The target is a predicted DNA-binding protein of the MmcQ/YjbR family from Nonlabens.

Target sequence: MEVDQLQNYCLNKKGTTEEMPFDNETLVFKVMGKMFMLLGLGRWERGEQAINVKCDPQTAIELREQFDGVVVGAFHMSKKHWNTIRVNQSMPDVEVFTWIDHSYELVVSGMTKKLQAELKLLD

Starting minibinder sequence: SEEEREIRAFIEEAEALIQKYKDKLKRLEDAYKENGDDAEIRRGLDNLKRKLKEAEEKAEELRENPNEDDIDDLIDAIMRLSEALQKLIEKINQ

Structure prediction before any mutation:
Amino acid sequence: MEVDQLQNYCLNKKGTTEEMPFDNETLVFKVMGKMFMLLGLGRWERGEQAINVKCDPQTAIELREQFDGVVVGAFHMSKKHWNTIRVNQSMPDVEVFTWIDHSYELVVSGMTKKLQAELKLLD
Amino acid sequence: SEEEREIRAFIEEAEALIQKYKDKLKRLEDAYKENGDDAEIRRGLDNLKRKLKEAEEKAEELRENPNEDDIDDLIDAIMRLSEALQKLIEKINQ
């Protein structure tokens, strides 16, 4: 799995934009202004191939137990709501994409119904 | 505690970032004093000031009462600050 695959997967989701709000090495994907995935480009180049994604709190705990050392509480974010997933490890790529989907859906579901309706009207 | 130390380290990083935005706002204000009253640019500067103040307030609240849930609130405020700056730069470049 490569950065371009992750980037394209996120950008193909409706209403998604990308930005580097924290520094020039950290790529953030957001939907309607809310972050759903973070990718450390600098850390990736140094061999730390990981993403941060939002997750249901109970599911997040279960994933950390199931994928010990591969899924951990996110750094610099609420560990209750965010996991770091180390990719190209024991989790299959298809499952990594599933957790990106989960994060996107959680963020969208937490929006007001007005914003959700606006998102649906986007092509 | 270890959690509190992690939160305080994050706060220091966030405050340094907020200061970078504050410095950018000051440079933009200085650059646009000579251009008179462009209403859209003035509104963009005012919006950026409000987002900056909101981020500063969230950082202070987190410092006074460290807790993990408020980390995300500070991150959200920084994201809104970044968006405000980006929109202003786009207007300036039109």

All structures and binding effects described here are computed, and none of the binders has been made or assayed.

## Trial 1: Y21K/R80F

Y21K/R80F is of interest because it is predicted to impair binding. In the starting design, which is the first baseline, Y21 on binder helix 1 hydrogen-bonds to the backbone of target P21, and R80 on helix 3 lies near the similarly charged target K34. The variant cannot be placed reliably on the target. Losing the hydrogen bond may outweigh any relief of repulsion, but the two effects are not separated.

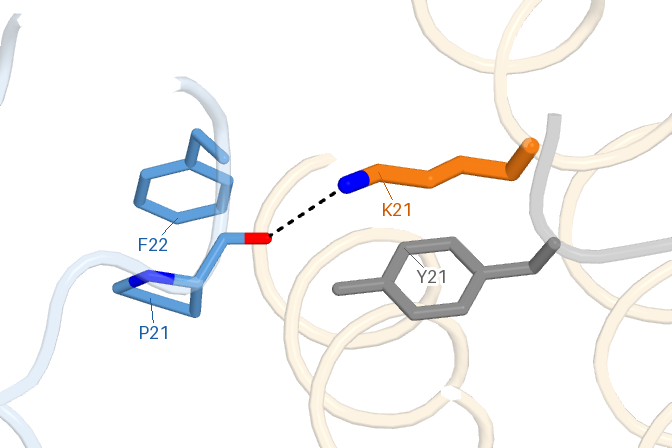
Y21K beside target P21 and F22, with the old side chain in gray, the new one in orange and target residues in blue. Throughout, dashed lines are the polar contacts of just the one model drawn; the description keeps to bonds found in a majority of the models.

## Trial 2: I78V

The binder bearing I78V is predicted to underperform the baseline. I78 on helix 3 rests against target F22, whereas the valine variant has no well-defined binding mode. Valine is only one carbon smaller, which suggests that a close fit to this aromatic ring matters.

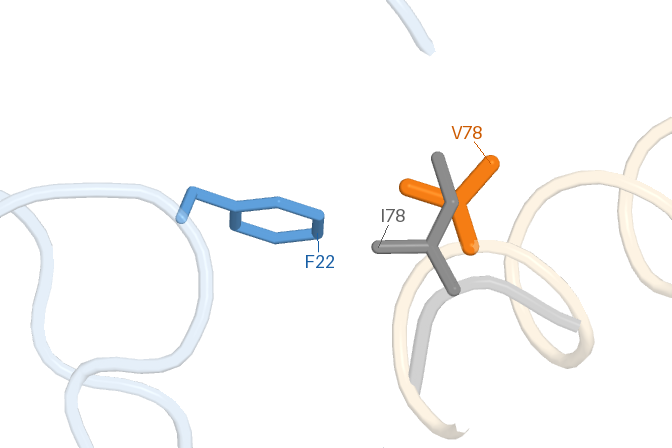
I78V beside target F22.

## Trial 3: M79V

In the modelled complex, M79V enhances affinity. M79 on helix 3 contacts target P21, F22 and V28, while valine contacts F22, K30 and M35. Binder I75 also gains packing against target F22 and M35, and binder D72 adds a hydrogen bond to target S78. The shorter side chain may let the helix settle closer to the target. M79V is carried forward.

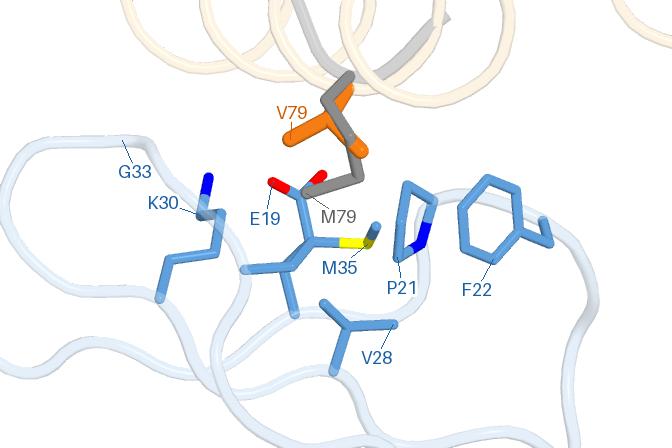
M79V among target P21, F22, V28, K30 and M35.

## Trial 4: E68L

The predicted consequence of E68L is greatly weakened binding. E68 on helix 3 lies against target S78 and K79 and hydrogen-bonds to the K79 backbone. With leucine, no dependable complex emerges. A hydrocarbon side chain cannot accept a hydrogen bond and probably suits this polar, lysine-rich loop poorly.

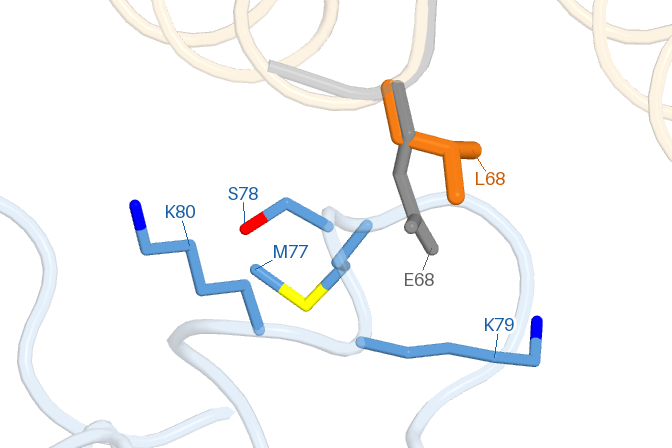
E68L, laid onto the earlier design's pose, beside target M77, S78, K79 and K80.

## Trial 5: I78V/V79T

The main point about I78V/V79T is that it sharply weakens the predicted interaction. In the baseline, binder I78 contacts target F22, and binder V79 contacts target F22, K30 and M35. The variant's placement is uncertain. I78V was already unfavorable alone, and threonine may add a penalty by bringing a hydroxyl into mostly nonpolar surroundings, although its share is not isolated.

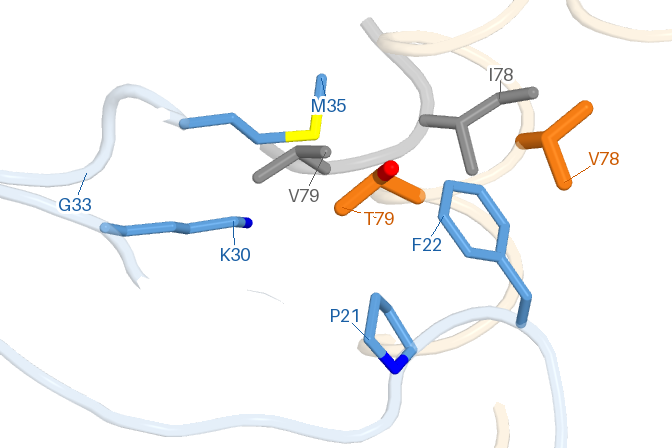
I78V and V79T near target P21, F22, K30 and M35.

## Trial 6: E13Q/S82Y

E13Q/S82Y merits a look because it is expected to impair binding. Binder position 13 on helix 1 only grazes target H76 with either side chain. On helix 3, S82 hydrogen-bonds to target E19 and touches P21, while tyrosine lies against E19, M20 and P21 without that bond. Binder E83 gains a salt bridge to target K30 but also approaches the acidic E19. The added packing may not repay the lost polar contact.

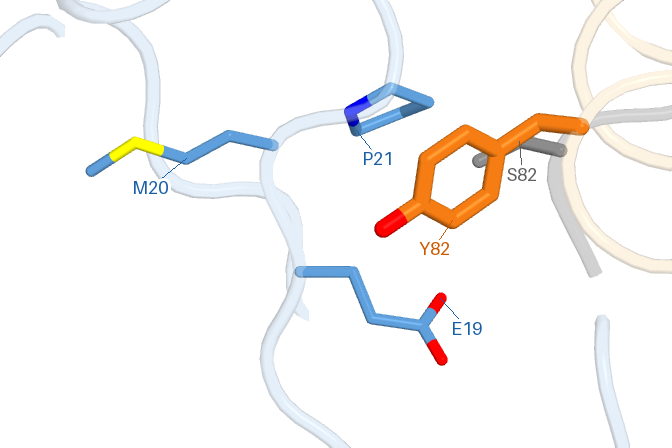
S82Y beside target E19, M20 and P21.

## Trial 7: Y21L/R80Y

The binder bearing Y21L/R80Y falls far below the baseline in predicted binding. Leucine cannot reproduce the hydrogen bond from binder Y21 to the target P21 backbone, and R80Y removes a positive charge near target K34. No reliable arrangement is found for the variant. As in trial 1, either position could be responsible.

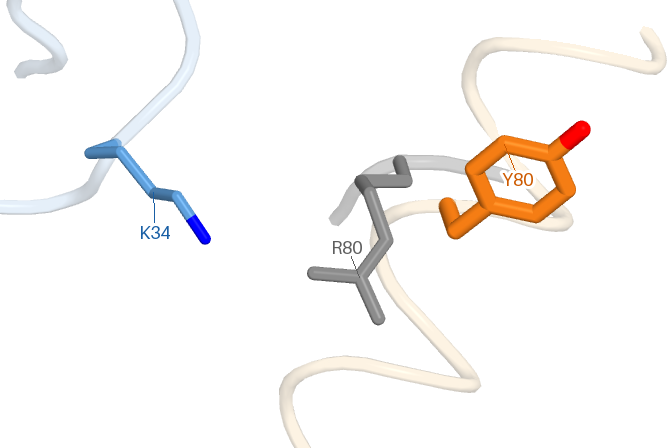
R80Y beside target K34.

## Trial 8: Y21Q

For the binder in complex with the target, Y21Q greatly reduces computed affinity. The baseline tyrosine bonds to the backbone of target P21, whereas glutamine leaves the binder's position unresolved. Glutamine can also donate hydrogen bonds, so the reach or rigidity of tyrosine probably matters. Losing Y21 could therefore account for much of the decline in trials 1 and 7.

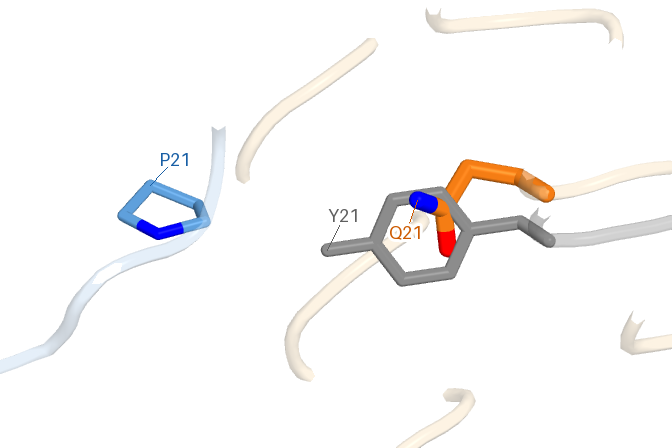
Y21Q beside target P21.

## Trial 9: L17A

The expected consequence of L17A is weakened binding. Both leucine and alanine at this helix 1 position contact target F22, but binder V79 loses its packing against target F22 and M35, and binder D72 loses a hydrogen bond to target S78. Removing bulk may leave F22 less well enclosed and shift the binder. The baseline still carries only M79V.

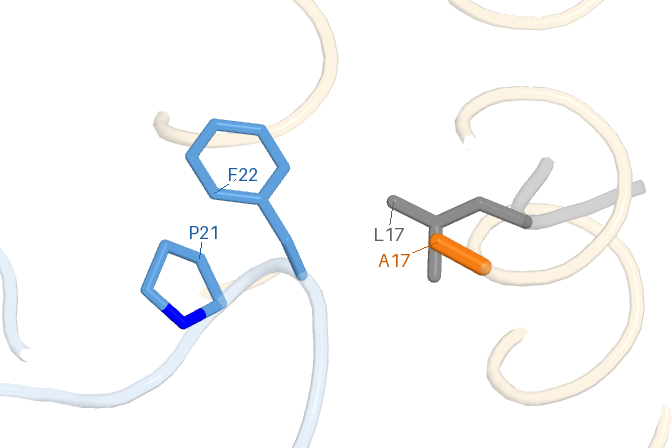
L17A beside target P21 and F22.

## Trial 10: E13F/L17A

The thing to know about E13F/L17A is that it strengthens the modelled interaction. Where binder E13 only brushes target H76, phenylalanine packs against target F22 and D23. Binder A17 still touches F22, and binder V79 again loses contact with target F22 and M35.

Because L17A alone is unfavorable on the same baseline, the gain can be assigned to E13F. Its ring, one helical turn from A17, may occupy space vacated by leucine, though whether it needs that space is untested. Both mutations are carried forward.

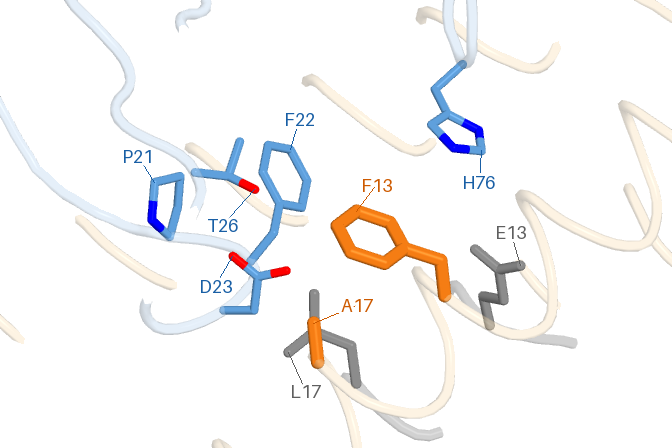
E13F and L17A near target P21, F22, D23 and H76.

## Trial 11: F10Y/E83D

F10Y/E83D is worth noting because it impairs predicted binding. Binder position 10 on helix 1 contacts target H76 with either ring. On helix 3, E83 makes only marginal contact with target K30 and G33, while aspartate forms a salt bridge to K30 and lies near the acidic E19. Repulsion or a poorly accommodated tyrosine hydroxyl could contribute, but the contacts do not settle the cause.

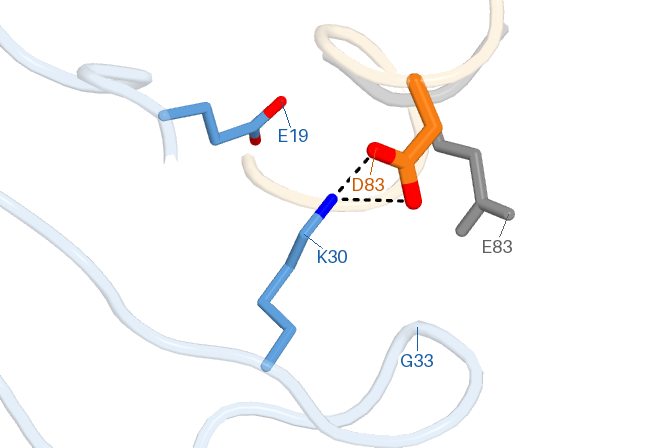
E83D beside target E19, K30 and G33.

## Trial 12: D72E

The binder bearing D72E is predicted to perform about like the baseline. D72 on helix 3 lies against target S78 and hydrogen-bonds to its backbone and side chain. The longer glutamate instead forms a salt bridge to target K54 and a hydrogen bond to target W82. Binder F10, I71 and I78 gain packing against target F22, H76 and P21, respectively. Gains and losses appear to balance, and D72 is retained.

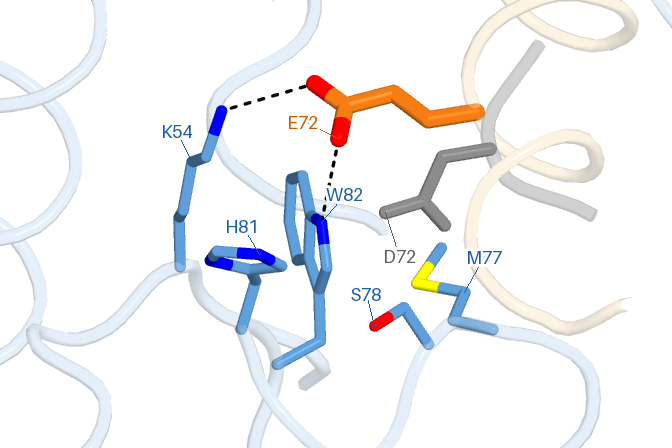
D72E among target K54, S78 and W82.

## Trial 13: D37S/I75L

In the modelled complex, D37S/I75L greatly enhances affinity. Binder position 37 lies in a loop and has no persistent target contact before or after. On helix 3, leucine keeps the partners of I75, target F22, M35 and M77. Binder F13 now also reaches target H76, and binder V79 regains target F22 and M35.

Leucine's different branching may fit this hydrophobic patch better, and it generally favors helices more than isoleucine does. An indirect contribution from D37S cannot be excluded. Both mutations enter the baseline.

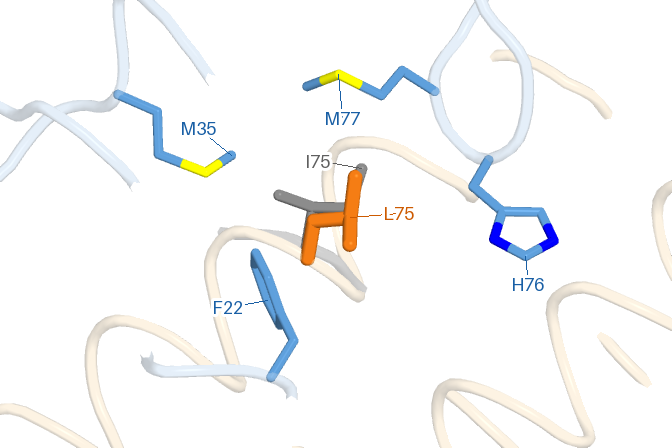
I75L among target F22, M35, H76 and M77.

## Trial 14: I78W

The computed consequence of I78W is much weaker binding. Tryptophan keeps the isoleucine's contact with target F22 and adds a hydrogen bond to the target P21 backbone, so the contacts alone do not explain the loss. Since the smaller valine is also unfavorable, this position may require something close to isoleucine in size and shape.

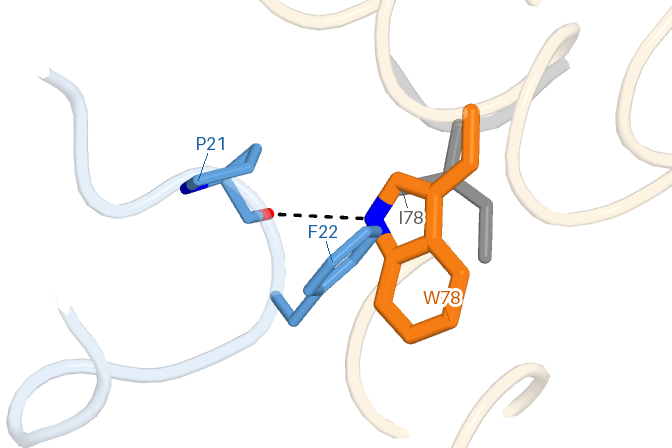
I78W beside target P21 and F22.

## Trial 15: E34G/E83D

The main point about E34G/E83D is that it leaves the predicted interaction essentially unchanged. Binder loop position 34 has no lasting target contact with either residue. In this baseline, binder E83 already forms a salt bridge to target K30 while lying near target E19, and aspartate does the same. Either acid seems to be tolerated here. Neither mutation is kept.

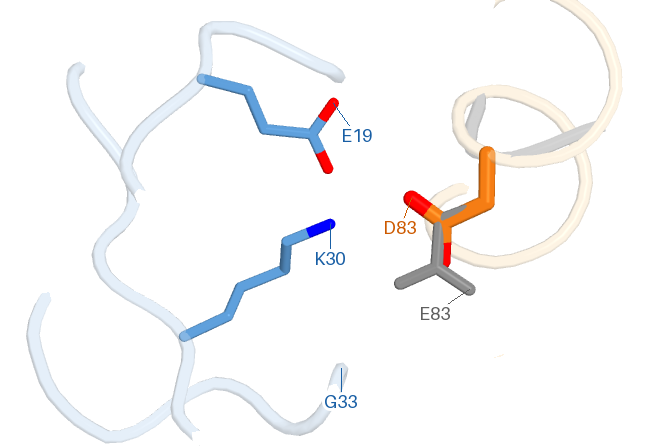
E83D near target E19, K30 and G33.

## Trial 16: F10N/F13K

F10N/F13K is of interest because it is expected to impair binding. In the baseline, binder F10 contacts target H76, and binder F13 spans target F22, D23 and H76. Asparagine still touches H76 and hydrogen-bonds to it and to the target F75 backbone, while lysine trades the ring's packing for a salt bridge to D23. Binder L75 loses contact with target M35, and binder S82 with target P21. The new polar bonds, which compete with water, apparently do not replace the aromatic packing.

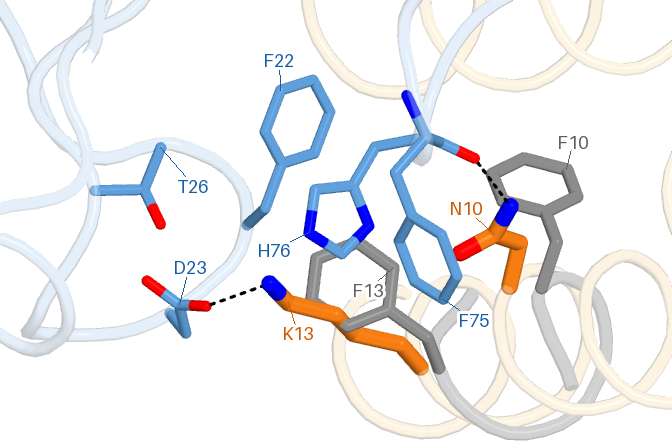
F10N and F13K near target F22, D23, F75 and H76.

## Trial 17: A9S/L75F

The binder bearing A9S/L75F is predicted to underperform the baseline by a wide margin. A9 on helix 1 scarcely reaches target H76, whereas serine hydrogen-bonds to it. Phenylalanine at binder position 75 keeps target F22, M35 and M77 and adds L38. These added contacts do not account for the decline. The ring may be too bulky for the patch, but neither mutation is tested alone.

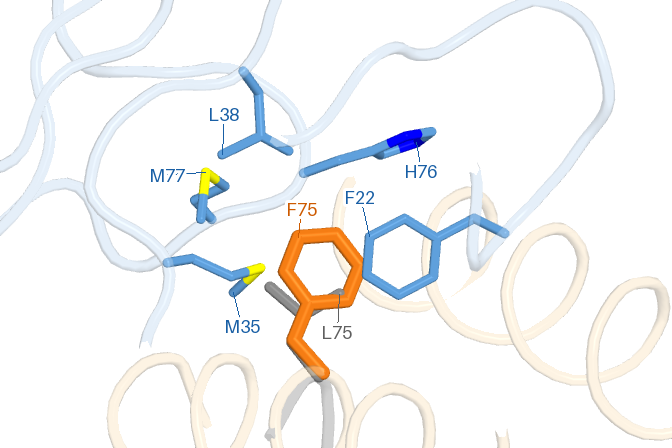
L75F among target F22, M35, L38 and M77.

## Trial 18: D72A/E83Y

For the binder in complex with the target, D72A/E83Y strongly reduces predicted affinity. Alanine lacks the carboxylate through which binder D72 bonds to target S78, and tyrosine cannot keep the salt bridge from binder E83 to target K30. The variant has no clear binding geometry. Removing polar anchors on both sides of the hydrophobic contacts is a plausible cause, with their individual shares unknown.

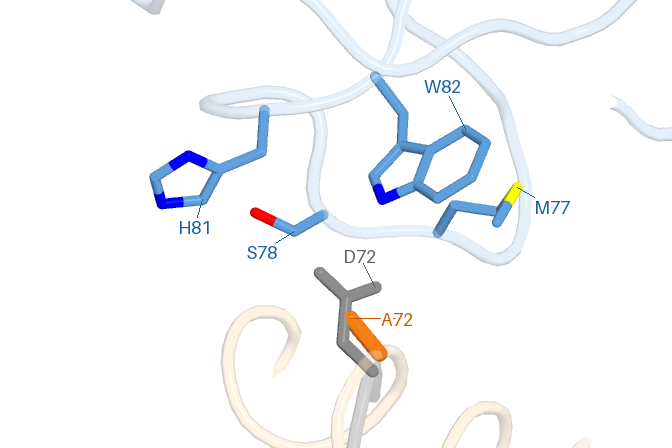
D72A near target M77, S78, H81 and W82.

## Trial 19: Y21Q/D72E

The predicted consequence of Y21Q/D72E is weakened binding. Glutamine here preserves the hydrogen bond to the target P21 backbone, while binder E72 exchanges the contacts with target S78 for a salt bridge to K54. Binder K20 gains a hydrogen bond to the target M20 backbone and contact with target D23. Binder D76 pairs with target K34, and binder E83 is no longer close to target E19.

On earlier baselines D72E is neutral and Y21Q strongly unfavorable, so glutamine is the likelier cause. This suggests that tyrosine supplies more than its hydrogen bond. The baseline is unchanged.

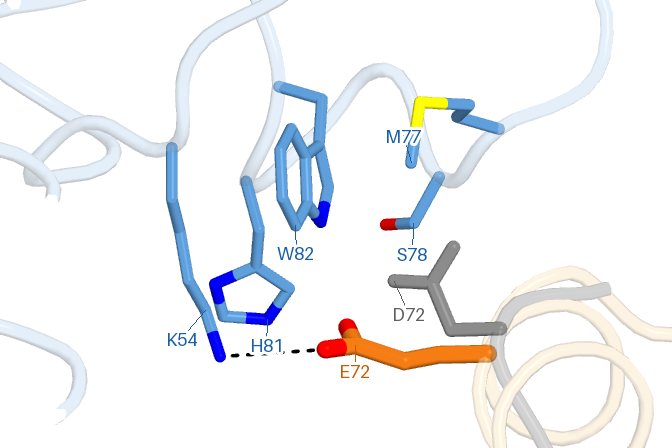
D72E near target K54, M77, S78 and W82.

## Final design

The best design is that of trial 13, which carries E13F/L17A/D37S/I75L/M79V. It is predicted to bind far better than the starting design, and its interface is modelled with confidence.

Final sequence: SEEEREIRAFIEFAEAAIQKYKDKLKRLEDAYKENGSDAEIRRGLDNLKRKLKEAEEKAEELRENPNEDDIDDLLDAIVRLSEALQKLIEKINQ

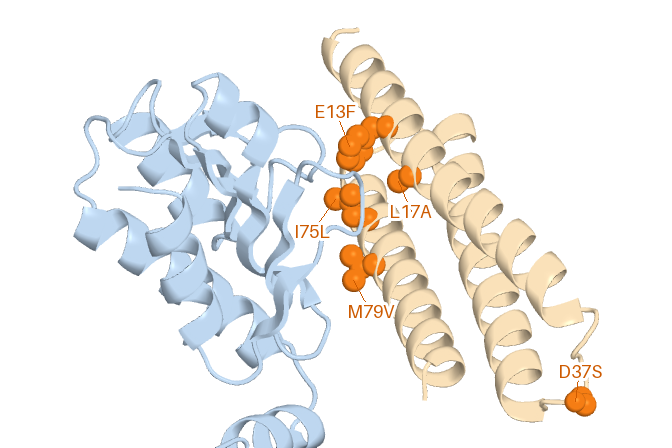
The final complex, with the target in pale blue, the binder in pale orange and side chains that differ from the start as orange spheres.

## What the predictions favor

The predictions favor medium-sized aliphatic side chains on binder helix 3 against the hydrophobic patch of target P21, F22, M35 and M77. Binder L75, I78 and V79 provide this fit, with I71 beside target M77. Shape appears to count for more than bulk: valine surpasses methionine at binder position 79, isoleucine surpasses both valine and tryptophan at 78, and the paired mutations containing L75F or V79T fare much worse.

On helix 1, the preference is for aromatic residues. Binder F13 covers target F22, D23 and H76, binder F10 adjoins H76, and binder Y21 reaches the target P21 backbone. Every variant that replaces Y21 loses predicted affinity, and alanine at position 17 is supported only alongside F13.

Around this core, the predictions favor keeping the polar anchors: binder E68 to the target K79 backbone, an acid at binder position 72 to target S78 or K54, and, on weaker evidence from paired mutations, binder S82 to target E19 and an acid at binder position 83 to target K30. They argue against replacing these anchors with nonpolar or aromatic groups, crowding the central patch with large rings, or trading helix 1 packing for additional polar bonds.